The surface at stake is a charged, uneven patch formed by two helices, a neighboring strand and the loops between them. It belongs to an HMA domain-containing protein from Bacteria, a member of a family best known for binding metal ions. The binder is an antibody Fv, with chains VH and VL. The structures are computed models, and so are the verdicts: no measured affinity supports any ranking here, only prediction.

Target: MMVKKTFVISDMHCANCVMRLEGLEDDLPGIRYIQGSYHRQTLEVEFDETQLSEEQLRAAIARLGYTAQT

Starting design: VH: EVQLVESGGGLVQPGRSLRLSCAASGFTLGDKAMHWVRQAPGKGLEWVSGISSRLGYTDYADSVKGRFTISRDNAKNSLYLQMNSLRAEDTALYYCAKLEGFLGLRGIALVYWGQGTLVTVSS VL: DIQMTQSPSSLSASVGDRVTITCRASQSVGDLLNWFQHKPGKAPKLLIYGASNLQSGVPSRFSGSGSGTDFTLTISSLQPEDFATYYCQQLYGSSPSTFGQGTKLEIK

A model of the two together, with the target as the first chain:
């Protein structure tokens, strides 16, 4: 079951930030699509929630050194 | 199999320009973050520039900002580095590299590298 | 920027020796630290990612440890093919990626 979630990441403000966060597609199972925009400070993720939870996504973002808002 | 092949290096005078190419095979280049890394003679590795997947955001080391431009051509599956206003300190072996993640949140790294192309900036 | 300082800058060792190379970050990088092997005429080769994870195809004599600011690469029994220069690299947060200055490992 595919879910689309947009995370607000106010500390994503550079191209390197986007490169690292979009790399989660390789780190985590079930990601179909991921796109970061540092101009909007958003990370858009489409994922299979039978393979990956929102909590796991938030933990992954935190491990890379970023904070996703509620 | 992932392969990266750099080309376009050579001997050039200071103030001139040179364009490096990196031909990719085994993956779709526009779907991955790509980087240029260089090594000057007798020195260590220095990150030069990167381009993000999707929207293609770019960033540069301060030492090259304003002089170098990273770009890609998805139709040719190729990455480029346009180097303008070259200086002697830009003399280096230039590598392209692909950023990769690892299942289980274990990290990210520049896993795949080309063999490099040599740029010599000398009078 | 986060600076990475390697120690020692160079090292001579014999085949069979246990070798330890360290890397210190100027501020915490969590465990987002990689180790590379680099030989003349070849591309850099990833050995360790995420501080302690062995890359596929890398011999088990290589290991990594540490977190935060202090990291170690260990070669448990040095082989002739291990003579190279070794680099650490951080990829934490918004900081630009930076490499250590390198540790050259030579045969004694």
């Amino acid at each position: 079951m595919m879910v689309k979630k947009t995370f607000v990441i106010s500390d994503m403000h550079c191209a390197n930030c986007v490169m690292r966060l979009e790399g989660l597609e390789d780190d985590l199972p079930g990601i179909r699509y991921i796109q970061g925009s540092y101009h909007r400070q958003t990370l858009e993720v489409e994922f299979d929630e039978t393979q990956l939870s929102e909590e796991q996504l938030r933990a992954a973002i935190a491990r890379l050194g970023y904070t996703a808002q509620t | 199999e992932v392969q990266l092949v750099e080309s376009g290096g050579g001997l050039v005078q200071p103030g001139r320009s040179l364009r490096l190419s990196c031909a990719a095979s085994g993956f779709t280049l526009g779907d991955k973050a790509m980087h240029w890394v260089r090594q000057a003679p007798g020195k260590g590795l220095e990150w030069v520039s990167g381009i993000s997947s999707r929207l293609g955001y770019t960033d540069y080391a301060d030492s090259v900002k304003g002089r170098f431009t990273i770009s890609r051509d998805n139709a040719k599956n190729s990455l480029y580095l346009q180097m303008n206003s070259l200086r002697a300190e830009d003399t280096a072996l230039y590598y392209c590299a692909k950023l990769e993640g690892f299942l289980g949140l274990r990290g990210i790294a520049l896993v795949y590298w080309g063999q490099g192309t040599l740029v010599t900036v000398s009078s | 920027d986060i600076q990475m300082t390697q120690s020692p800058s160079s090292l001579s060792a014999s085949v069979g020796d246990r070798v330890t190379i360290t890397c210190r970050a100027s501020q915490s990088v969590g465990d987002l630290l990689n180790w590379f092997q680099h030989k003349p005429g070849k591309a850099p080769k990833l050995l360790i990612y995420g501080a302690s994870n062995l890359q596929s195809g890398v011999p088990s004599r290589f290991s990594g440890s540490g977190s935060g600011t202090d990291f170690t690469l260990t070669i448990s029994s040095l082989q002739p093919e291990d003579f190279a220069t070794y680099y650490c690299q951080q990829l934490y947060g918004s900081s630009p990626s930076t490499f250590g200055q390198g540790t050259k490992l030579e045969i004694k």

Residues are numbered sequentially along each chain shown, so the numbers may differ from standard antibody schemes.

In the starting model, VH covers most of the site. Its K32 and R54 form salt bridges with target D26 and E25, its CDR-H2 loop reaches the strand around target S37, and its long CDR-H3 lies along target D26, D27 and R63. VL covers the other edge, near target R20, R63 and L64. Each step below changes the best design so far, called the parent.

## Step 1: VL L91E

Q: VL L91 sits in CDR-L3, close to target R20 but with little real contact. What happens when this greasy side chain becomes an acid?

A: The substitution ranks level with the parent, which stays as it is. E91 gains a salt bridge and a backbone H-bond to target R20, while VH R106 loses its backbone H-bond to target R63. The acid suits the arginine, but that lost contact may offset the gain.

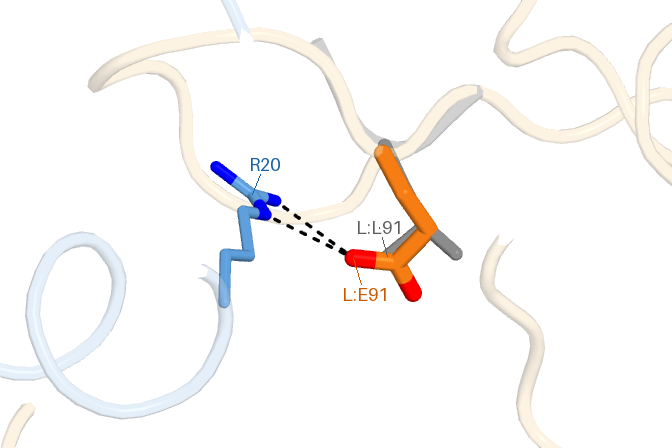
VL L91E beside target R20; in this and later close-ups the old side chain is gray, the new one orange and the target blue. Dashes in these pictures mark polar contacts in a single prediction; the text goes by what most predictions agree on, which may be fewer bonds.

## Step 2: VH S52F, G104K, R106S and G107V

Q: Four VH substitutions arrive together. S52 in CDR-H2 packs against target V18. In CDR-H3, G104 and R106 make backbone H-bonds to target D27 and R63, and G107 lies near both. Can the interface take all four?

A: Predicted affinity falls sharply, and the parent stands. The model finds no reliable placement for any of the four new side chains, so there are no new contacts to interpret. Three of them are much bulkier than what they replace, and crowding is a plausible cause, but nothing here separates the four.

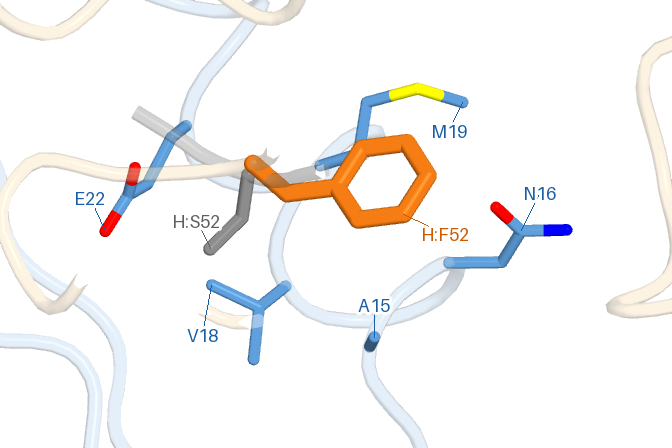
VH S52F, with target A15, N16, V18, M19 and E22.

## Step 3: VH E100T

Q: VH E100, in CDR-H3, places its negative charge close to target D26, which is also negative. Does a small, neutral threonine do better?

A: It performs on a par with the parent in silico, so the parent is kept. T100 removes the like-charge pairing but makes only slight contact with target D26. Probably the relief is small because nothing attractive takes its place.

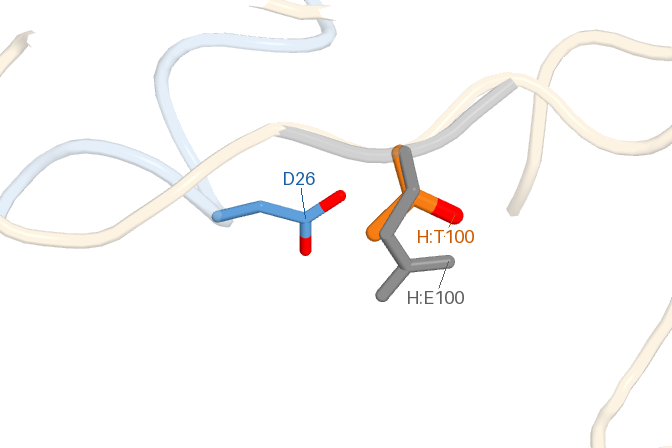
VH E100T near target D26.

## Step 4: VH Y57E and E100Q, VL G30N and L91E

Q: This step combines L91E from step 1 with three other substitutions. VH Y57, in CDR-H2, packs broadly on target A15, V18, S37, Y38 and H39. E100Q neutralizes the charge near target D26. VL G30, in CDR-L1, has no steady contact. Does the set work?

A: The combination ranks higher and becomes the new parent. E57 gives up the packing on target A15 and V18, keeps its contact with S37, Y38 and H39, and adds an H-bond to the backbone of Y38. N30 reaches the backbone of target R63, and E91 again pairs with R20. Added polar contacts may explain the gain, but the credit belongs to the group: L91E alone was level, and the other three have not been tried singly.

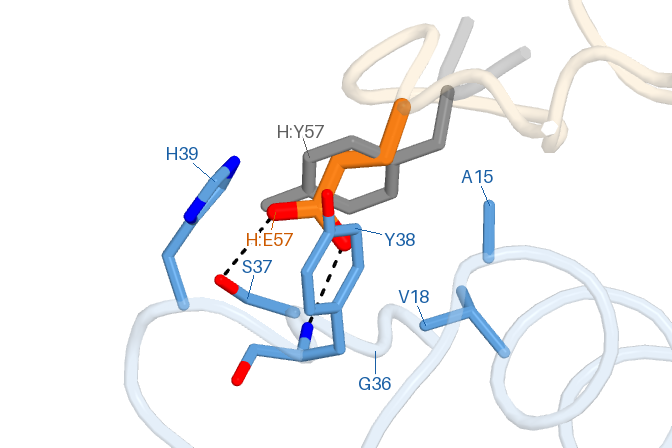
VH Y57E, with target A15, V18, G36, S37, Y38 and H39.

## Step 5: VL S97A

Q: VL S97 lies at the end of CDR-L3, lightly touching target N16 and R20. Does its hydroxyl matter?

A: Apparently not much: predicted affinity holds steady, and the parent remains. A97 still grazes target R20 but no longer touches N16. The serine made no H-bond to the target, so there was probably little to lose.

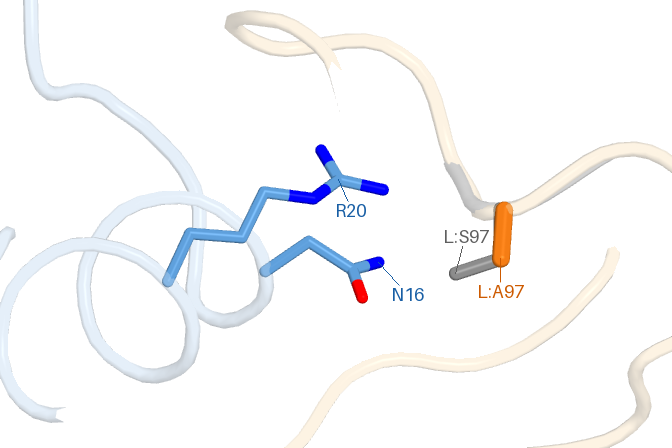
VL S97A, with target N16 and R20.

## Step 6: VH I108V

Q: VH I108, in CDR-H3, packs on target R20. Would valine, one carbon smaller, serve as well?

A: The two rank about equally, so the parent stays. V108 keeps the packing on target R20, while contacts elsewhere weaken: VH L103 loses contacts with D26 and L28, and VL N30 loses its H-bond to the backbone of R63. Both side chains are branched and greasy, which may be why the swap matters so little here.

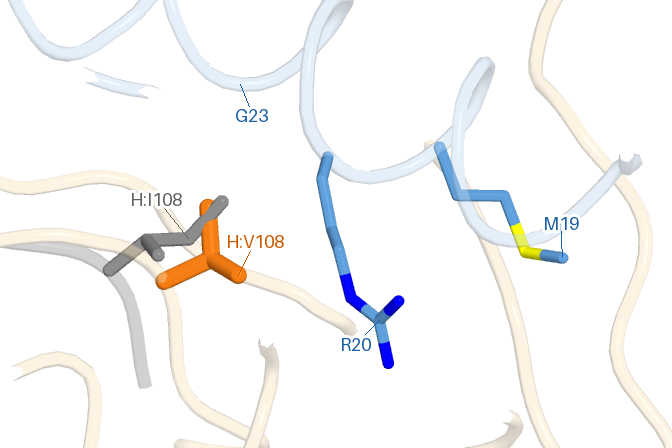
VH I108V, with target M19, R20 and G23.

## Step 7: VL D31G

Q: VL D31, in CDR-L1, forms a salt bridge with target R63. What does removing that side chain cost?

A: No clear cost appears; the design ranks alongside the parent, which is retained. G31 has no steady contact with the target, but neighboring N30 gains a backbone H-bond to R63. That new contact may partly make up for the lost charge pair.

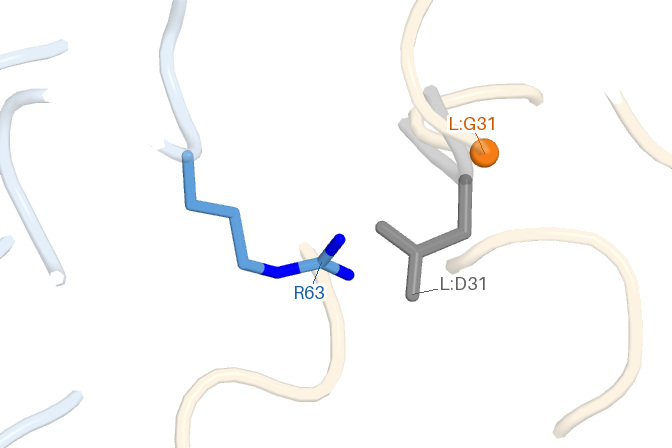
VL D31G beside target R63.

## Step 8: VL L32F

Q: VL L32, also in CDR-L1, packs on target R63 and L64. Does a flat aromatic ring fit there?

A: Yes, F32 outperforms the parent in silico and replaces it. It packs on the same two residues, and VH L105 now packs on target R63 as well. Three H-bonds elsewhere disappear, from VH L103, VL N30 and VL E91. A likely reason for the gain is that phenylalanine offers a larger surface to both the leucine and the arginine's long side chain.

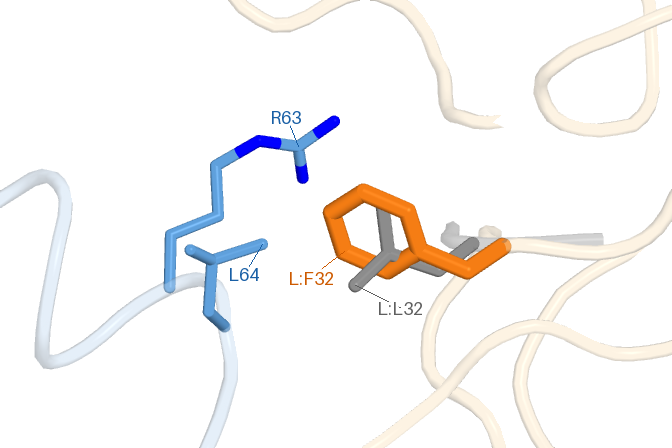
VL L32F, with target R63 and L64.

## Step 9: VH I108V

Q: The substitution from step 6 returns, now with VL F32 in the parent. Does the new background change the answer?

A: This time V108 is expected to enhance affinity, and the design becomes the parent. The side chain still packs on target R20, just as isoleucine did. Around it, VH L103 gains packing on target D27, VH G104 loses a backbone H-bond to D27, and VH R106 comes close to the like-charged R63. These mixed changes don't explain the improvement.

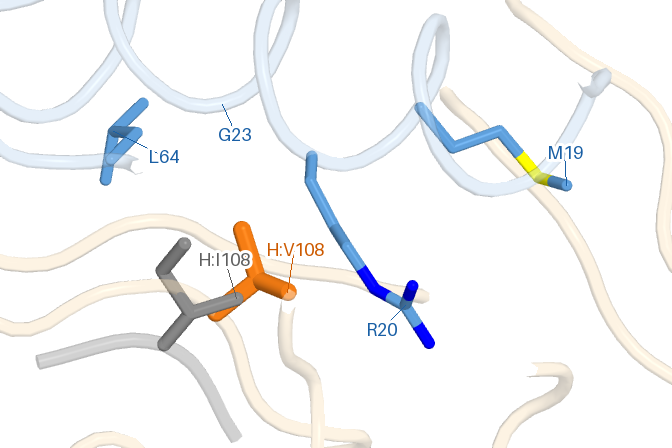
VH I108V, with target M19, R20, G23 and L64.

## Step 10: VL D31L

Q: Glycine at VL 31 has been tried. What about leucine, which is greasy and much larger, in place of the aspartate that pairs with target R63?

A: It ranks about the same, and the parent carries on. L31 makes no steady contact, the salt bridge is gone, and VL F32 no longer packs on target R63. As with glycine, losing the charge pair brings no clear penalty; it may contribute little overall.

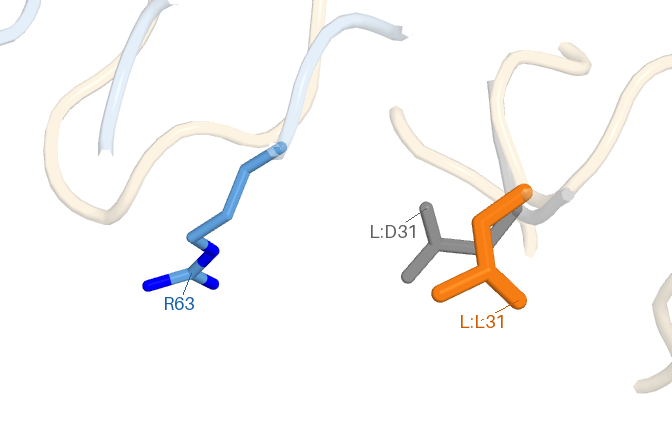
VL D31L beside target R63.

## Step 11: VL N30Q, F32Y, S94W and S95D

Q: Four VL substitutions come at once. N30 currently has no steady contact, F32 packs on target R63 and L64, S94 lightly touches several residues around target C17, and S95 makes a backbone H-bond to target R20. Do they improve this edge together?

A: The group ranks far lower, so the parent stays. On paper the contacts look good: Q30 and Y32 both form H-bonds to the backbone of target R63, Y32 keeps its packing, W94 packs on C17, and D95 retains the backbone H-bond. The contacts don't explain the drop, and the group can't show which substitution is responsible.

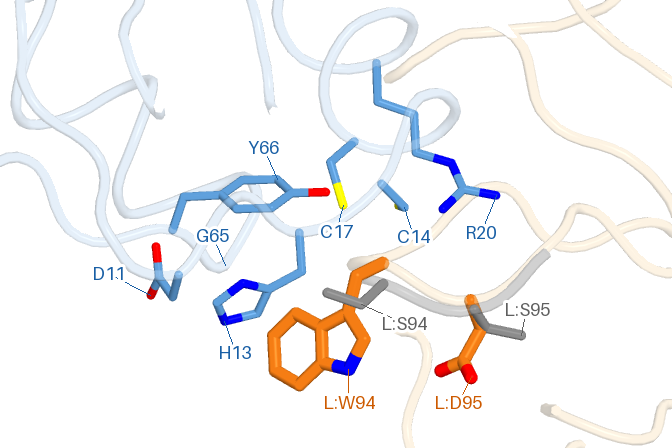
VL S94W and S95D, with target D11, H13, C14, C17, R20, G65 and Y66.

## Step 12: VL E91D

Q: VL E91 holds a salt bridge with target R20. Aspartate has the same charge on a side chain one carbon shorter. Is it an equal substitute?

A: No, it underperforms the parent in silico, and glutamate stays. D91 keeps the salt bridge and even adds packing and a backbone H-bond to target R20, while VH L105 loses its packing on D27. The local contacts would not predict a loss. The shorter reach may strain the pairing, but that is only an inference.

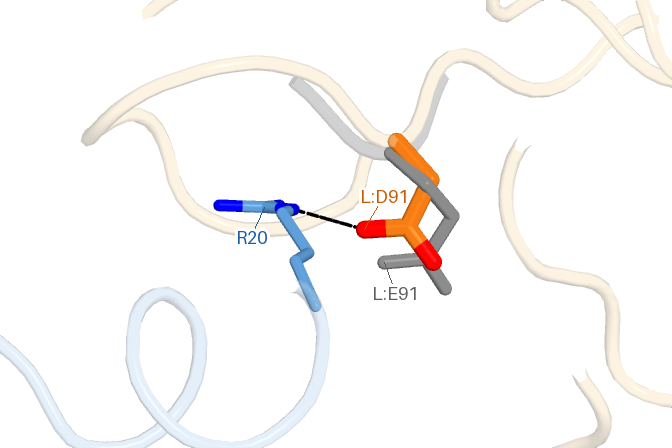
VL E91D beside target R20.

## Step 13: VH F102M

Q: VH F102 sits in CDR-H3 and only brushes target D27. Does flexible methionine suit the spot better than a rigid ring?

A: Predicted affinity rises, and M102 enters the parent. The new side chain touches target D27 no more than the old one did. Nearby, VH Q100 begins to pack on D26, while VH L105 loses its packing on D27 and its backbone H-bond to R63. Direct contacts leave the gain unexplained; an effect on the loop itself is possible.

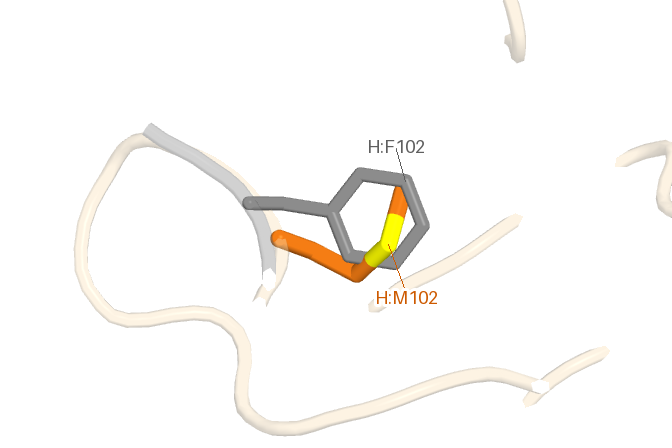
VH F102M, where no target residue is close enough to be drawn.

## Step 14: VL S94D

Q: VL S94 lightly touches a cluster that includes target H13 and C17. Can an acid find a partner there?

A: It finds one, yet the design only matches the parent, which is kept. D94 forms an H-bond to target H13 and packs on H13 and C17. An exposed acid gives up water to make such contacts, which may cancel the benefit.

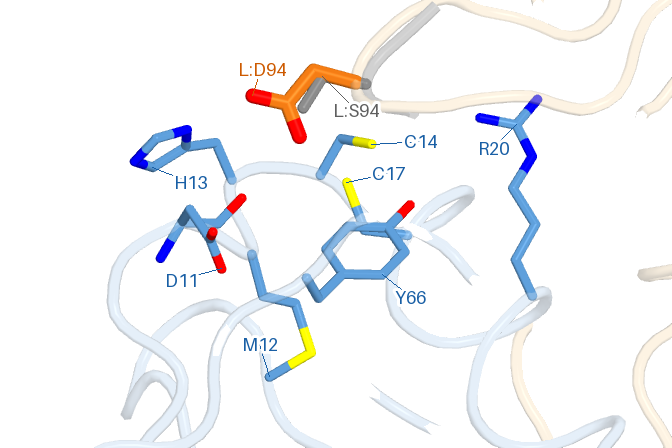
VL S94D, with target D11, M12, H13, C14, C17, R20 and Y66.

## Step 15: VL S95E

Q: VL S95 uses its backbone to H-bond with target R20. Could a longer, acidic side chain add to that?

A: There is no clear change in rank, and the parent holds. E95 keeps the backbone H-bond, but its side chain adds no steady contact. Since the backbone does the work, the side chain probably matters less.

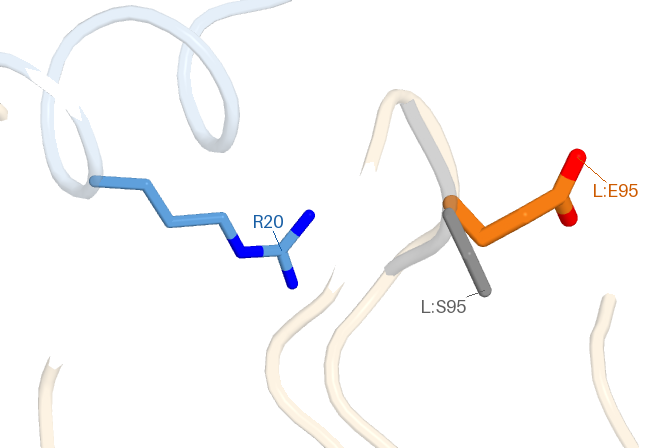
VL S95E beside target R20.

## Step 16: VH D59Q

Q: VH D59, in CDR-H2, makes an H-bond to target N16. Glutamine is longer and uncharged. Does the extra reach pay?

A: Not visibly: it ranks level, and D59 remains. Q59 keeps the H-bond to target N16, adds H-bonds to the backbone of A15 and N16, and packs on C14 and N16. Holding a flexible side chain in place may cost about what those contacts return.

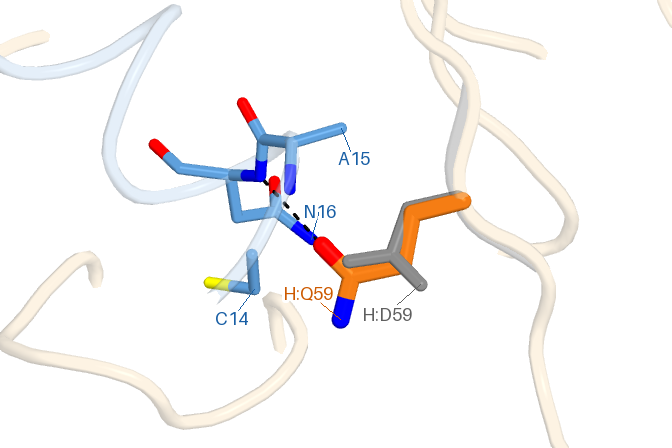
VH D59Q, with target C14, A15 and N16.

## Step 17: VH L105R

Q: VH L105, in CDR-H3, packs on target A60 and R63 and makes a backbone H-bond to D27. Is arginine better placed to use that aspartate?

A: The substitution comes out even with the parent, which is unchanged. R105 keeps the earlier contacts and adds a salt bridge with target D27 and packing on D27 and L28. It also brings a positive charge near target R63, which may offset the new pairing.

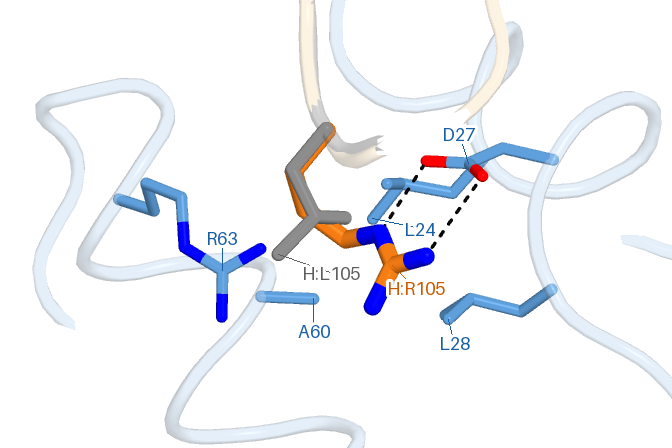
VH L105R, with target L24, D27, L28, A60 and R63.

## The design that comes out on top

The best design is the parent from step 13. It carries VH Y57E, E100Q, F102M and I108V, with VL G30N, L32F and L91E, and it ranks far higher than the starting design.

Final design: VH: EVQLVESGGGLVQPGRSLRLSCAASGFTLGDKAMHWVRQAPGKGLEWVSGISSRLGETDYADSVKGRFTISRDNAKNSLYLQMNSLRAEDTALYYCAKLQGMLGLRGVALVYWGQGTLVTVSS VL: DIQMTQSPSSLSASVGDRVTITCRASQSVNDFLNWFQHKPGKAPKLLIYGASNLQSGVPSRFSGSGSGTDFTLTISSLQPEDFATYYCQQEYGSSPSTFGQGTKLEIK

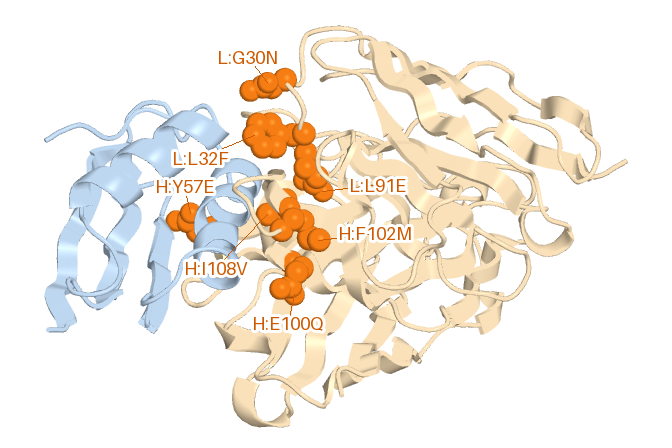
The whole final complex, with the target pale blue, the binder pale orange and the side chains that differ from the start shown as orange spheres.

## What this target wants from a binder

The predictions favor matching charge to charge. Target E25 and D26 meet basic side chains at VH R54 and K32, two pairings present from start to finish, though never tested by substitution. Target R20 calls for an acid at VL 91, and glutamate is preferred to aspartate. Near target D26, VH 100 tolerates a neutral residue; glutamine there belongs to a winning group, so its own share is unknown. The same caution applies to VH E57, which faces target S37, Y38 and H39, and to VL N30.

Greasy contacts matter too. VL 32 favors phenylalanine over leucine against target R63 and L64. VH 108 wants a compact, branched side chain over target R20, with valine level in one background and better in a later one. Methionine is favored at VH 102, for reasons the contacts don't reveal.

Other positions are forgiving. VL 31, 94, 95 and 97, and VH 59 and 105, each accept a single substitution without a clear change, even when a salt bridge is lost or gained. An extra contact in a model is therefore no promise of a better rank.

The groups to avoid are the two that fall sharply: VH S52F, G104K, R106S and G107V, and VL N30Q, F32Y, S94W and S95D. Which member does the harm is unresolved, so the predictions favor testing such changes one at a time, with particular care over bulk at VH 52, 104 and 107, where small residues sit against the target.